# Substitutions in an antibody Fv against Sugar fermentation stimulation protein B

The target was Sugar fermentation stimulation protein B: MKNQFVDWHSADIIAALRKKGTSLAAVSRSAGLSSSTLANALSRPWPKGERLIAEALGIDPWVIWPSRYHDPVTHEFIDRRRSIRQR

The starting Fv, numbered sequentially along each chain, was: VH: QVQLVQSGAEVKKPGASVKVSCKASGYDFDEFNLHWVRQAPGQGLEWMGRISTLTGKAKYAPRLQDRVTMTRDTSTSTVYMELSSLRSEDTAVYYCARLDSYYPSSKYAQDYWGQGTTVTVSS VL: DVVMTQSPLSLPVTLGQPASISCKSSQSLLYYGLYDRLNWFQQRPGQSPRRLIYKASDRASGVPDRFSGSGSGTDFTLKISRVEAEDVGVYYCMQEVQLPHTFGQGTRLEIK

The two are predicted to dock like this:
């Protein structure tokens, strides 16, 4: 309705990494993943992959993907690292 | 339960180096940054830096950055803080802490502190 | 660096009376339009610090409701509605908006 959390477009994320002198593939390899693995964070929620990208950019993941970290109606913060853990 | 257990007290002479360890347990080590905070006797808290346990990259307080090195060992879930060219004003209690600077608003983002390591620098 | 200024630095309080601590920052702590990244920590004598308040006004888990935080932007306040003996210690505000993270000088609360 009136509530919008506007995630960065994937092209803007890629461009921001390039401005930092790196790339999605390079960040993926630095983390011990295949060159293509980190791209999964662009298409679906993956807290560790999101943290890797965010750290390379020097900002928090919820700045890049607010929709993944906030309730779309209440705007309440959701800790995605812990929201799926079960005991 | 989450625990951060630090190495024991150190006595050093000026000009030496000290390396303090902080062993984490009770959580997935690579999910949270670890911070170092020190406190000189009778003084306030001073943030020294943080290390990403995920990537091993660290960020330091500018006034310390030429003397401090932070590293981690994922196989032992341990972070280290090394401070070189010690001076008497480096006498302090050194804390490691999981402060969750990424997600401070979650009920799972509880802060955890080590017990502190006293470093005394005297001639 | 963001300078955090606390007042008072020494706060003697009678048991059961309210206490109020001010923290002012040299620049806004509002983070990307989302919330103020201002924390309050308590350090009891001989202990490690612990977080009382995050996001300027949210109590950390296990913190009694007599502790409350308020304020926004550059001006923040920690209040204790009724001081108890266990509240003796030093209270620090801390900003997490930018590196380096910085603490206020601390406010020593004493029972008198």
């Amino acid at each position: 309705m009136k509530n919008q959390f506007v995630d960065w477009h994937s092209a803007d994320i890629i461009a921001a990494l390039r401005k930092k002198g790196t790339s999605l593939a390079a960040v993926s390899r630095s983390a011990g993943l295949s060159s293509s693995t980190l791209a999964n964070a662009l298409s679906r929620p993956w807290p560790k992959g999101e943290r890797l990208i965010a750290e390379a950019l020097g900002i928090d993941p919820w700045v890049i993907w607010p929709s993944r970290y906030h309730d779309p109606v209440t705007h309440e913060f959701i800790d995605r690292r812990r929201s799926i853990r079960q005991r | 339960q989450v625990q951060l257990v630090q190495s024991g007290a150190e006595v050093k002479k000026p000009g030496a180096s000290v390396k303090v360890s902080c062993k984490a347990s009770g959580y997935d080590f690579d999910e949270f940054n670890l911070h170092w905070v020190r406190q000189a006797p009778g003084q306030g808290l001073e943030w020294m830096g943080r290390i990403s346990t995920l990537t091993g990259k660290a960020k330091y307080a500018p006034r310390l950055q030429d003397r401090v090195t932070m590293t981690r060992d994922t196989s032992t879930s341990t972070v280290y803080m090394e401070l070189s060219s010690l001076r008497s004003e480096d006498t302090a209690v050194y804390y490691c802490a999981r402060l969750d600077s990424y997600y401070p608003s979650s009920k799972y983002a509880q802060d955890y502190w080590g017990q502190g390591t006293t470093v005394t620098v005297s001639s | 660096d963001v300078v955090m200024t606390q007042s008072p630095l020494s706060l003697p309080v009678t048991l059961g009376q309210p206490a109020s601590i001010s923290c002012k920052s040299s620049q806004s702590l509002l983070y990307y339009g989302l919330y103020d990244r201002l924390n309050w920590f308590q350090q009891r004598p001989g202990q490690s610090p612990r977080r009382l308040i995050y996001k300027a006004s949210d109590r950390a888990s296990g913190v009694p409701d007599r502790f409350s935080g308020s304020g926004s932007g550059t001006d923040f306040t920690l209040k204790i509605s009724r001081v108890e003996a266990e509240d003796v210690g030093v209270y620090y505000c801390m900003q997490e908006v930018q590196l380096p993270h910085t603490f206020g000088q601390g406010t020593r609360l004493e029972i008198k």

All structures and effects on binding were inferred from computational predictions rather than measured.

## Light-chain Tyr35Gly

Light-chain Tyr35Gly was predicted to weaken binding greatly. The tyrosine had only grazed target Trp62, yet with glycine the Fv could not be placed reliably. So slight a contact does not explain the loss, although glycine may have made CDR-L1 too flexible. The starting design remained the baseline.

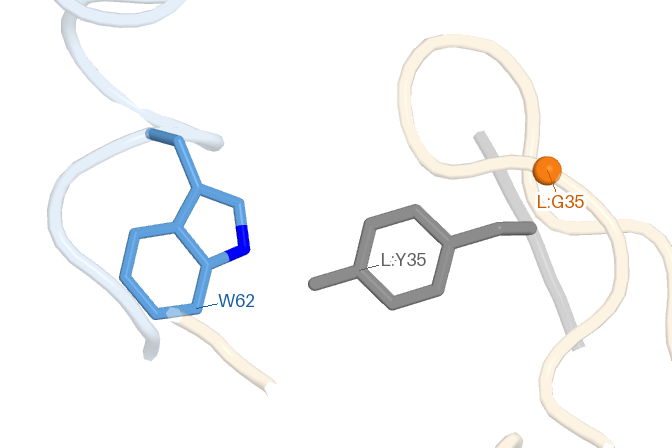
Light-chain Tyr35Gly beside target Trp62, with the old side chain in gray, the new in orange and the target in blue. Only one of the repeated predictions is pictured each time, with dashes for its possible hydrogen bonds; the text goes by what most predictions agree on, which may be fewer bonds.

## Heavy-chain Leu54Trp+Tyr103Trp

The heavy-chain Leu54Trp+Tyr103Trp variant was predicted to bind far worse and was discarded. Leu54 in CDR-H2 had rested against target Lys48, Arg51 and Leu52, and Tyr103 in CDR-H3 against target Trp62 and Phe77. No dependable binding geometry emerged afterward. Either tryptophan may have been too bulky for its site.

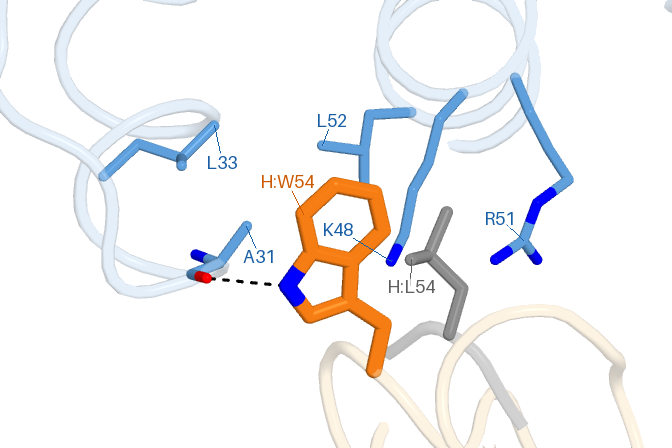
Heavy-chain Leu54Trp near target Lys48, Arg51 and Leu52.

## Heavy-chain Glu31Asp+Tyr108Leu

Heavy-chain Glu31Asp+Tyr108Leu left predicted binding essentially unchanged, so the baseline stood. In CDR-H1, Asp31 kept the backbone hydrogen bonds to target Arg51 and Arg81, while the salt bridge moved from target Arg82 to Arg85. In CDR-H3, Tyr108 had leaned on target Arg82, whereas leucine only skimmed it and Asp79. The original contacts with Arg82 thus appeared replaceable.

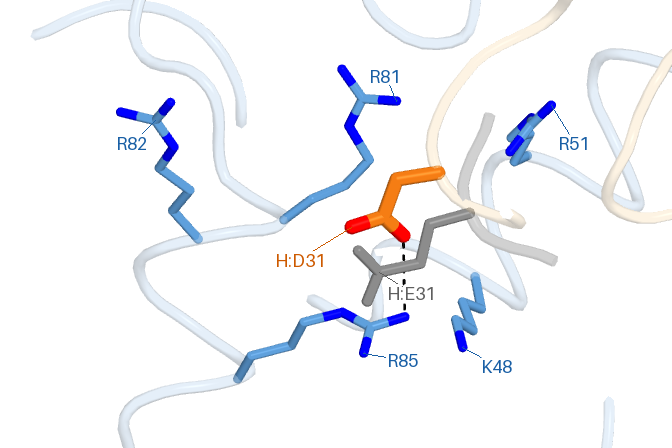
Heavy-chain Glu31Asp among target Arg51, Arg81, Arg82 and Arg85.

## Heavy-chain Pro104Gly+Tyr108Asn

Heavy-chain Pro104Gly+Tyr108Asn was predicted to stabilize the complex and became the baseline. Asn108 traded the tyrosine's contact with target Arg82 for a hydrogen bond to target Asp79 and packing against Asp79 and Ile84. Pro104 had made no consistent contact, and glycine just reached target Phe77. Heavy-chain Asn33 lost its hydrogen bond to target Arg51. An amide suits an acidic partner, and glycine may have let CDR-H3 relax, but their contributions could not be separated.

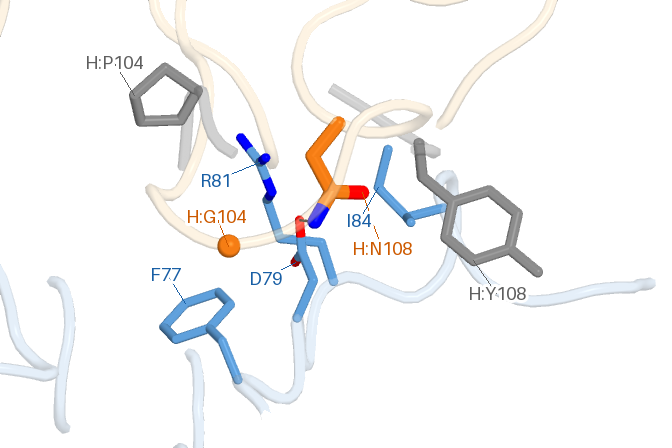
Heavy-chain Pro104Gly+Tyr108Asn near target Phe77, Asp79, Arg81 and Ile84, with the old binder laid onto the new pose.

## Heavy-chain Asp28Ser + light-chain Tyr32Asn

Combining heavy-chain Asp28Ser + light-chain Tyr32Asn was predicted to weaken binding, and neither was kept. Ser28 gave up faint contacts with target Arg82 and Ser83. Tyr32 had covered target Ile59 and Val63, but asparagine reached only Val63, and the Fv shifted. A small polar residue probably covered this hydrophobic patch poorly, though the lost heavy-chain charge could also have mattered.

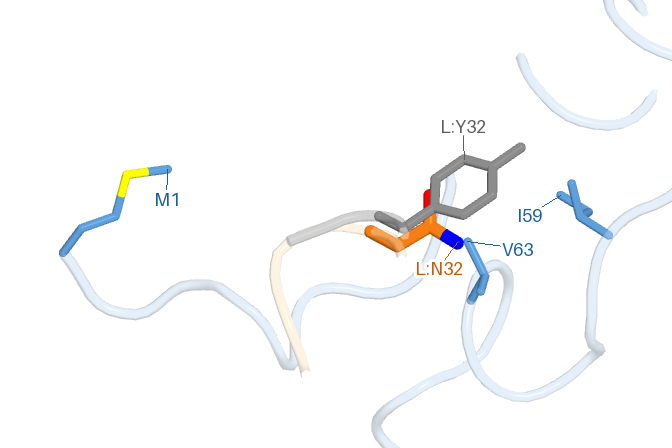
Light-chain Tyr32Asn with target Met1, Ile59 and Val63.

## Heavy-chain Lys57Phe

Heavy-chain Lys57Phe was predicted to destabilize the complex and was dropped. The CDR-H2 lysine had lightly touched target Glu55. Phenylalanine found no lasting partner, and heavy-chain Thr55 stopped packing against that glutamate. A flexible, positive side chain plausibly suited this acidic spot better than an aromatic ring.

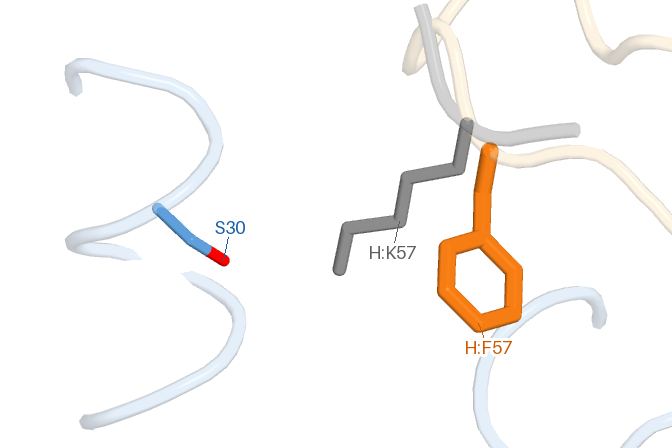
Heavy-chain Lys57Phe near target Ser30.

## Heavy-chain Tyr27His+Gly104Phe

With heavy-chain Tyr27His+Gly104Phe, the Fv was predicted to bind much worse, and the baseline held. Neither residue at position 27 engaged the target steadily, and Phe104, like glycine, merely brushed target Phe77. However, the Fv moved, and heavy-chain Tyr103 came away from target Trp62 and Phe77. The damage was probably indirect, through reshaping of CDR-H3, CDR-H1 or both.

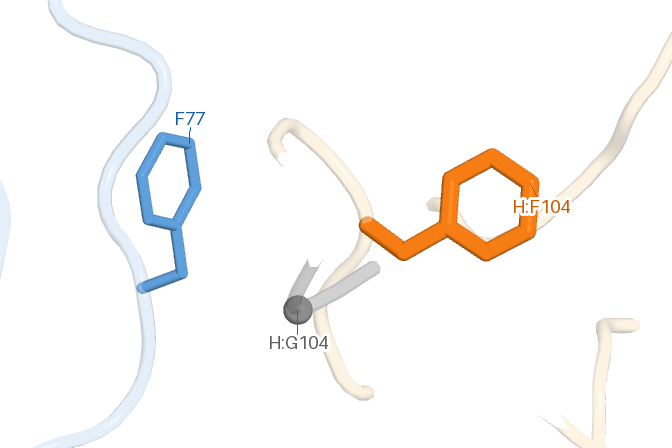
Heavy-chain Gly104Phe beside target Phe77.

## Heavy-chain Glu31Gln+Tyr102Asp

Heavy-chain Glu31Gln+Tyr102Asp was predicted to destabilize the complex severely and was rejected. Gln31 stayed against target Arg81 but lost the glutamate's packing and hydrogen bond with Arg82. Tyr102 had lain against target Trp62 and Phe77. In a shifted pose, aspartate instead formed a salt bridge with target Arg81 while approaching the negative Asp79. Lost aromatic packing and charge repulsion may have outweighed the new ion pair.

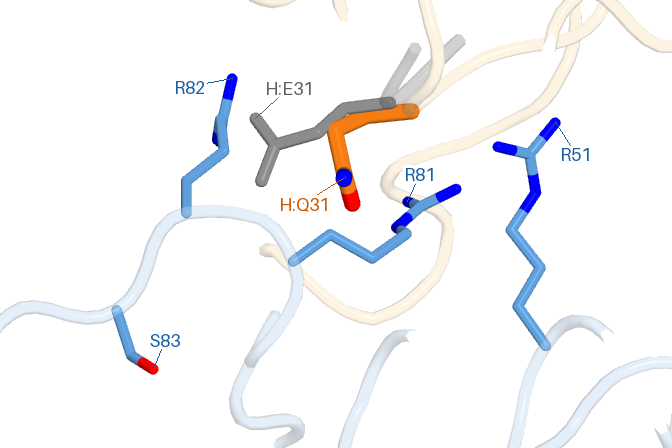
Heavy-chain Glu31Gln with target Arg51, Arg81, Arg82 and Ser83.

## Heavy-chain Tyr103Pro

Heavy-chain Tyr103Pro was predicted to strengthen binding and was carried forward. Proline met target Trp62 and Phe77 just as tyrosine had. Meanwhile, light-chain Tyr35 gained packing against target Phe77, and heavy-chain Glu31 a backbone hydrogen bond to target Arg81. Proline sits well against aromatic faces and restricts the backbone, so it may have steadied CDR-H3 while letting neighbors approach.

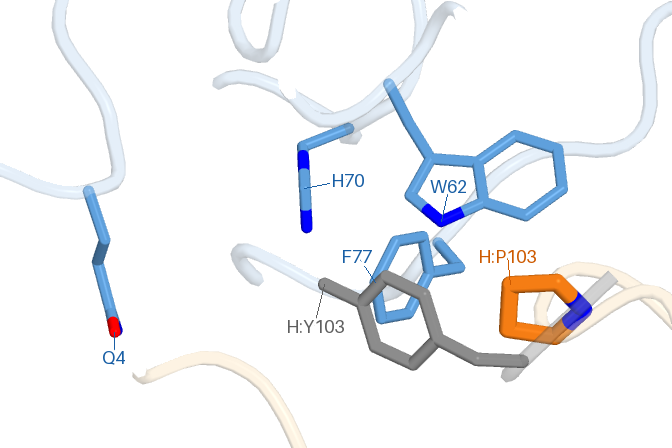
Heavy-chain Tyr103Pro near target Gln4, Trp62, His70 and Phe77.

## Heavy-chain Tyr102Trp + light-chain Leu34Tyr

The variant with heavy-chain Tyr102Trp + light-chain Leu34Tyr was predicted to bind better and became the baseline. Tyr102 had contacted target Trp62, Asp79 and Arg81 and hydrogen-bonded to the backbone of Ile78 and Arg80. Tryptophan exchanged those bonds for one to target Asp60 and extended the packing to Pro61, Tyr69 and Phe77.

Leu34 had scarcely reached the target, whereas Tyr34 settled against its Gln4, Trp62 and Val63. Heavy-chain Asp100 and Asn108 also gained backbone hydrogen bonds to target Arg81. Both larger side chains seemed to fill space around target Trp62, though this variant alone could not apportion the gain.

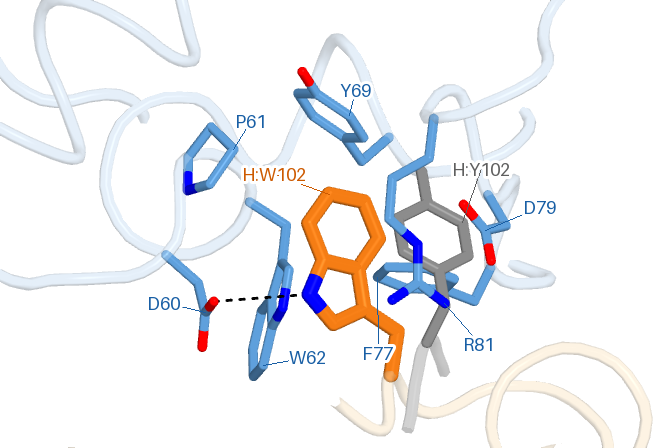
Heavy-chain Tyr102Trp among target Asp60, Pro61, Trp62, Tyr69, Phe77, Asp79 and Arg81.

## Light-chain Tyr31Leu

Light-chain Tyr31Leu was predicted to weaken binding sharply, so tyrosine stayed. It had hydrogen-bonded to both the side chain and backbone of target Asp60 and lain against Asp60, Trp62 and Val63. Leucine managed only a glancing contact with Trp62, and heavy-chain Trp102 also lost its bond to Asp60. Hydrophobicity alone apparently could not replace a ring tipped with a hydroxyl.

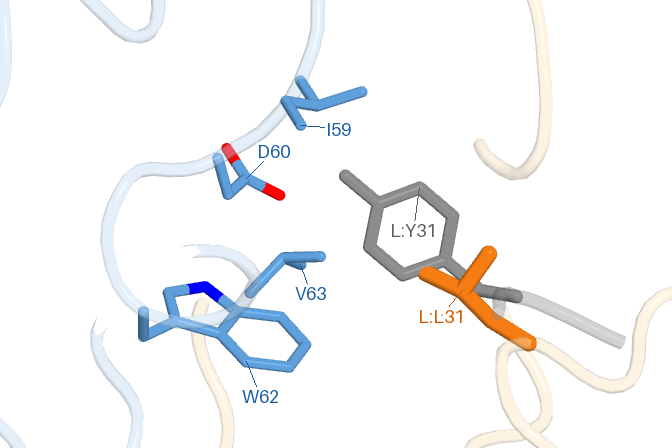
Light-chain Tyr31Leu beside target Ile59, Asp60, Trp62 and Val63.

## Heavy-chain Asn108His + light-chain Tyr35Phe

Together, heavy-chain Asn108His + light-chain Tyr35Phe were predicted to destabilize the complex and were set aside. Histidine lost the asparagine's packing against target Asp79 and its backbone hydrogen bond to Arg81, and heavy-chain Asp100 lost a similar bond. Phe35 preserved the contact with target Trp62. This pointed toward position 108, without excluding a role for the missing light-chain hydroxyl.

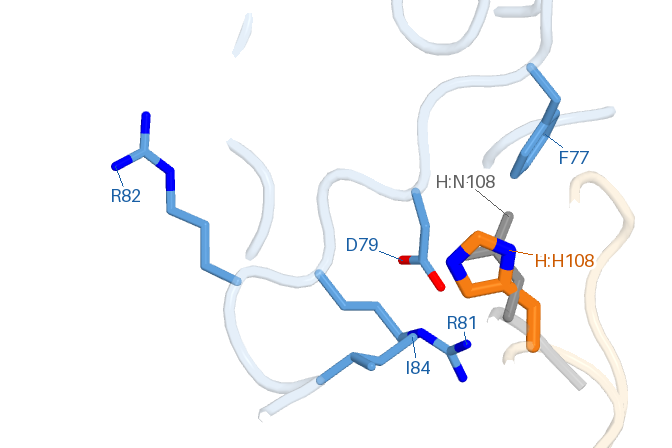
Heavy-chain Asn108His near target Asp79, Arg81, Arg82 and Ile84.

## Heavy-chain Asp30Asn + light-chain Tyr31Lys

The heavy-chain Asp30Asn + light-chain Tyr31Lys variant was predicted to bind far worse and was not retained. Neutral Asn30 kept the backbone hydrogen bond to target Arg51 but lost the salt bridge with Lys48. Lys31 might have been expected to pair with target Asp60, yet it made no persistent contact. As with leucine, losing the tyrosine's hydrogen bonds and packing was a likely cause.

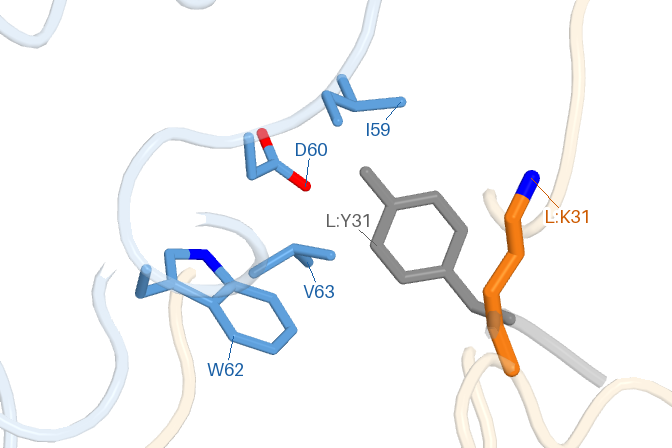
Light-chain Tyr31Lys with target Ile59, Asp60, Trp62 and Val63.

## Heavy-chain Trp102Tyr+Asn108Leu

Heavy-chain Trp102Tyr+Asn108Leu was predicted to weaken binding, leaving the baseline in place. Tyrosine still met target Trp62, Phe77 and Arg81, but lacked tryptophan's wider reach and its hydrogen bond to Asp60. Leu108 rested on target Phe77 and Asp79 without the backbone bond to Arg81. Either loss could have contributed.

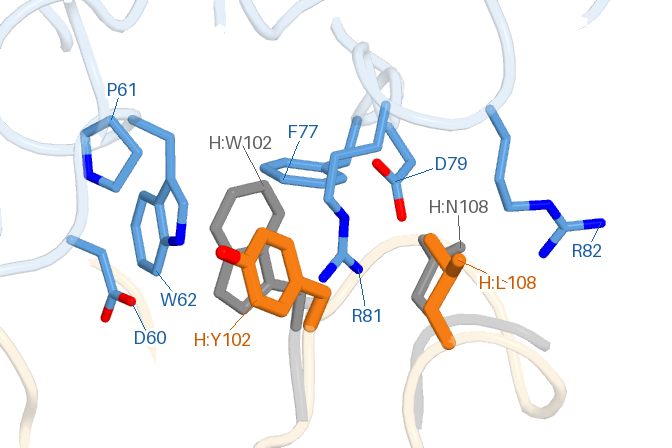
Heavy-chain Trp102Tyr+Asn108Leu among target Asp60, Trp62, Phe77, Asp79 and Arg81.

## Heavy-chain Asp30Tyr + light-chain Tyr34Asp

Pairing heavy-chain Asp30Tyr + light-chain Tyr34Asp was predicted to destabilize the complex, and both were dropped. Tyr30 kept the backbone bond to target Arg51 but could not form the salt bridge with Lys48. Asp34 lost the ring's contacts with target Gln4, Trp62 and Val63. Each site probably received the chemistry better suited to the other.

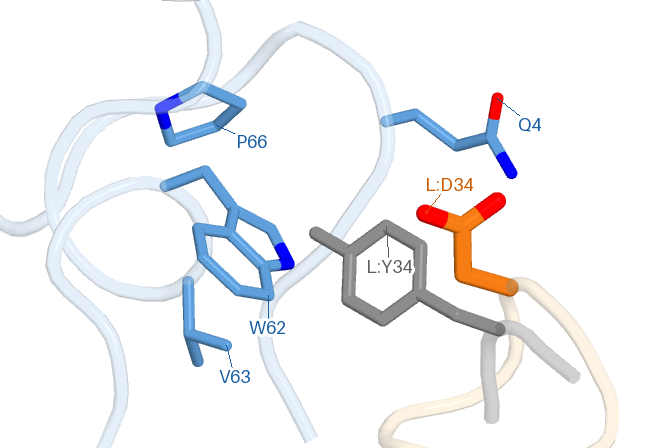
Light-chain Tyr34Asp near target Gln4, Trp62, Val63 and Pro66.

## Heavy-chain Trp102Tyr + light-chain Glu96Met

With heavy-chain Trp102Tyr + light-chain Glu96Met, the Fv was predicted to bind worse, so the baseline stood. Tyr102 again lacked the hydrogen bond to target Asp60 and the packing against Tyr69 and Asp79. Position 96 in CDR-L3 had no regular target contact before or after. This second setback with tyrosine suggested a preference for tryptophan, although an indirect effect of methionine remained possible.

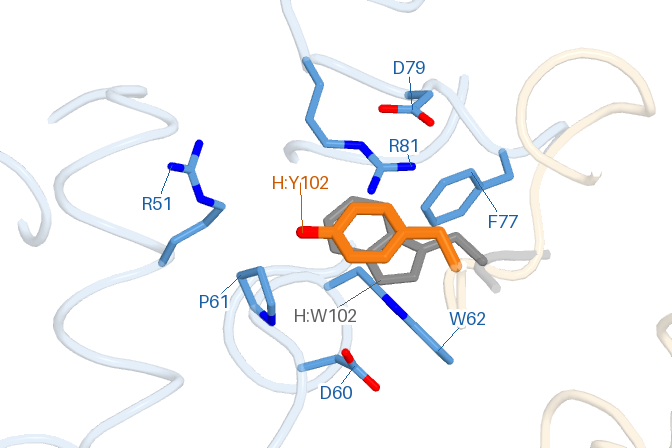
Heavy-chain Trp102Tyr with target Asp60, Pro61, Trp62, Phe77, Asp79 and Arg81.

## Light-chain Tyr32Arg+Tyr34Pro

Light-chain Tyr32Arg+Tyr34Pro was predicted to weaken binding and was not adopted. Arg32 only grazed target Ile59 and Val63, which tyrosine had covered, and Pro34 lost hold of target Gln4, Trp62 and Val63. Heavy-chain Trp102 also lost its bond to target Asp60. This largely nonpolar surface seemed to favor broad rings.

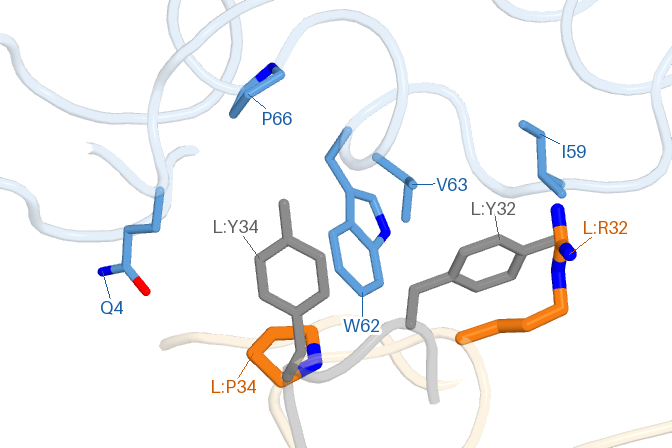
Light-chain Tyr32Arg+Tyr34Pro beside target Gln4, Ile59, Trp62 and Val63.

## The final design

The best design carried heavy-chain Tyr102Trp+Tyr103Pro+Pro104Gly+Tyr108Asn and light-chain Leu34Tyr. It was predicted to bind far better than the starting Fv, with a confidently modelled interface.

Its sequence was: VH: QVQLVQSGAEVKKPGASVKVSCKASGYDFDEFNLHWVRQAPGQGLEWMGRISTLTGKAKYAPRLQDRVTMTRDTSTSTVYMELSSLRSEDTAVYYCARLDSWPGSSKNAQDYWGQGTTVTVSS VL: DVVMTQSPLSLPVTLGQPASISCKSSQSLLYYGYYDRLNWFQQRPGQSPRRLIYKASDRASGVPDRFSGSGSGTDFTLKISRVEAEDVGVYYCMQEVQLPHTFGQGTRLEIK

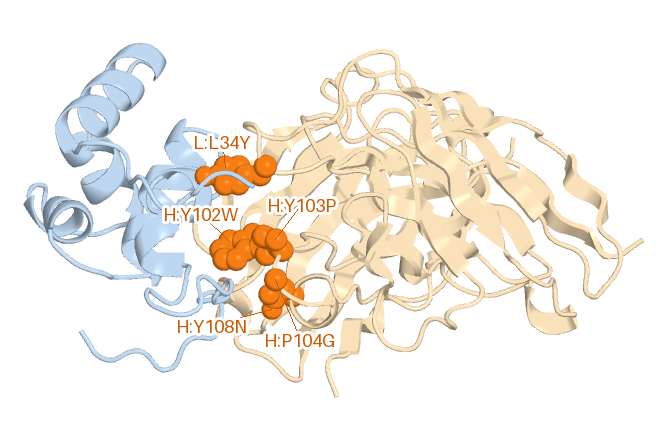
The final complex, with the target in pale blue, the binder in pale orange and side chains that differ from the start as orange spheres.

## What this target wants from a binder

The predictions favored rings around target Trp62, Val63 and Phe77, combined with hydrogen bonds to Asp60. In the heavy-chain CDR-H3, that meant a large aromatic Trp102 followed by compact Pro103 and Gly104, with a small polar Asn108 beside target Asp79 and Arg81. In the light-chain CDR-L1, it meant tyrosines at 31, 32, 34 and 35, with Arg37 pairing with target Asp60. Single substitutions gave the clearest support for light-chain Tyr31 and Tyr35 and heavy-chain Pro103 and Lys57; the other preferences rested on paired changes or contacts alone.

Along the target's helix from Lys48 to Glu55, the favored heavy-chain residues were an acid at 30, a moderately sized hydrophobe at 54 and hydrogen-bonding Ser52 and Thr55. Nearby, heavy-chain Lys57 bonded to target Ser30 in the final model, while heavy-chain Glu31 and Phe32 lay against target Arg81 and Arg82.

The predictions disfavored variants that stripped rings from CDR-L1, put bulky aromatics at heavy-chain 54, 57 or 104, removed the charge at heavy-chain 30, or placed an acid at heavy-chain 102 near target Asp79.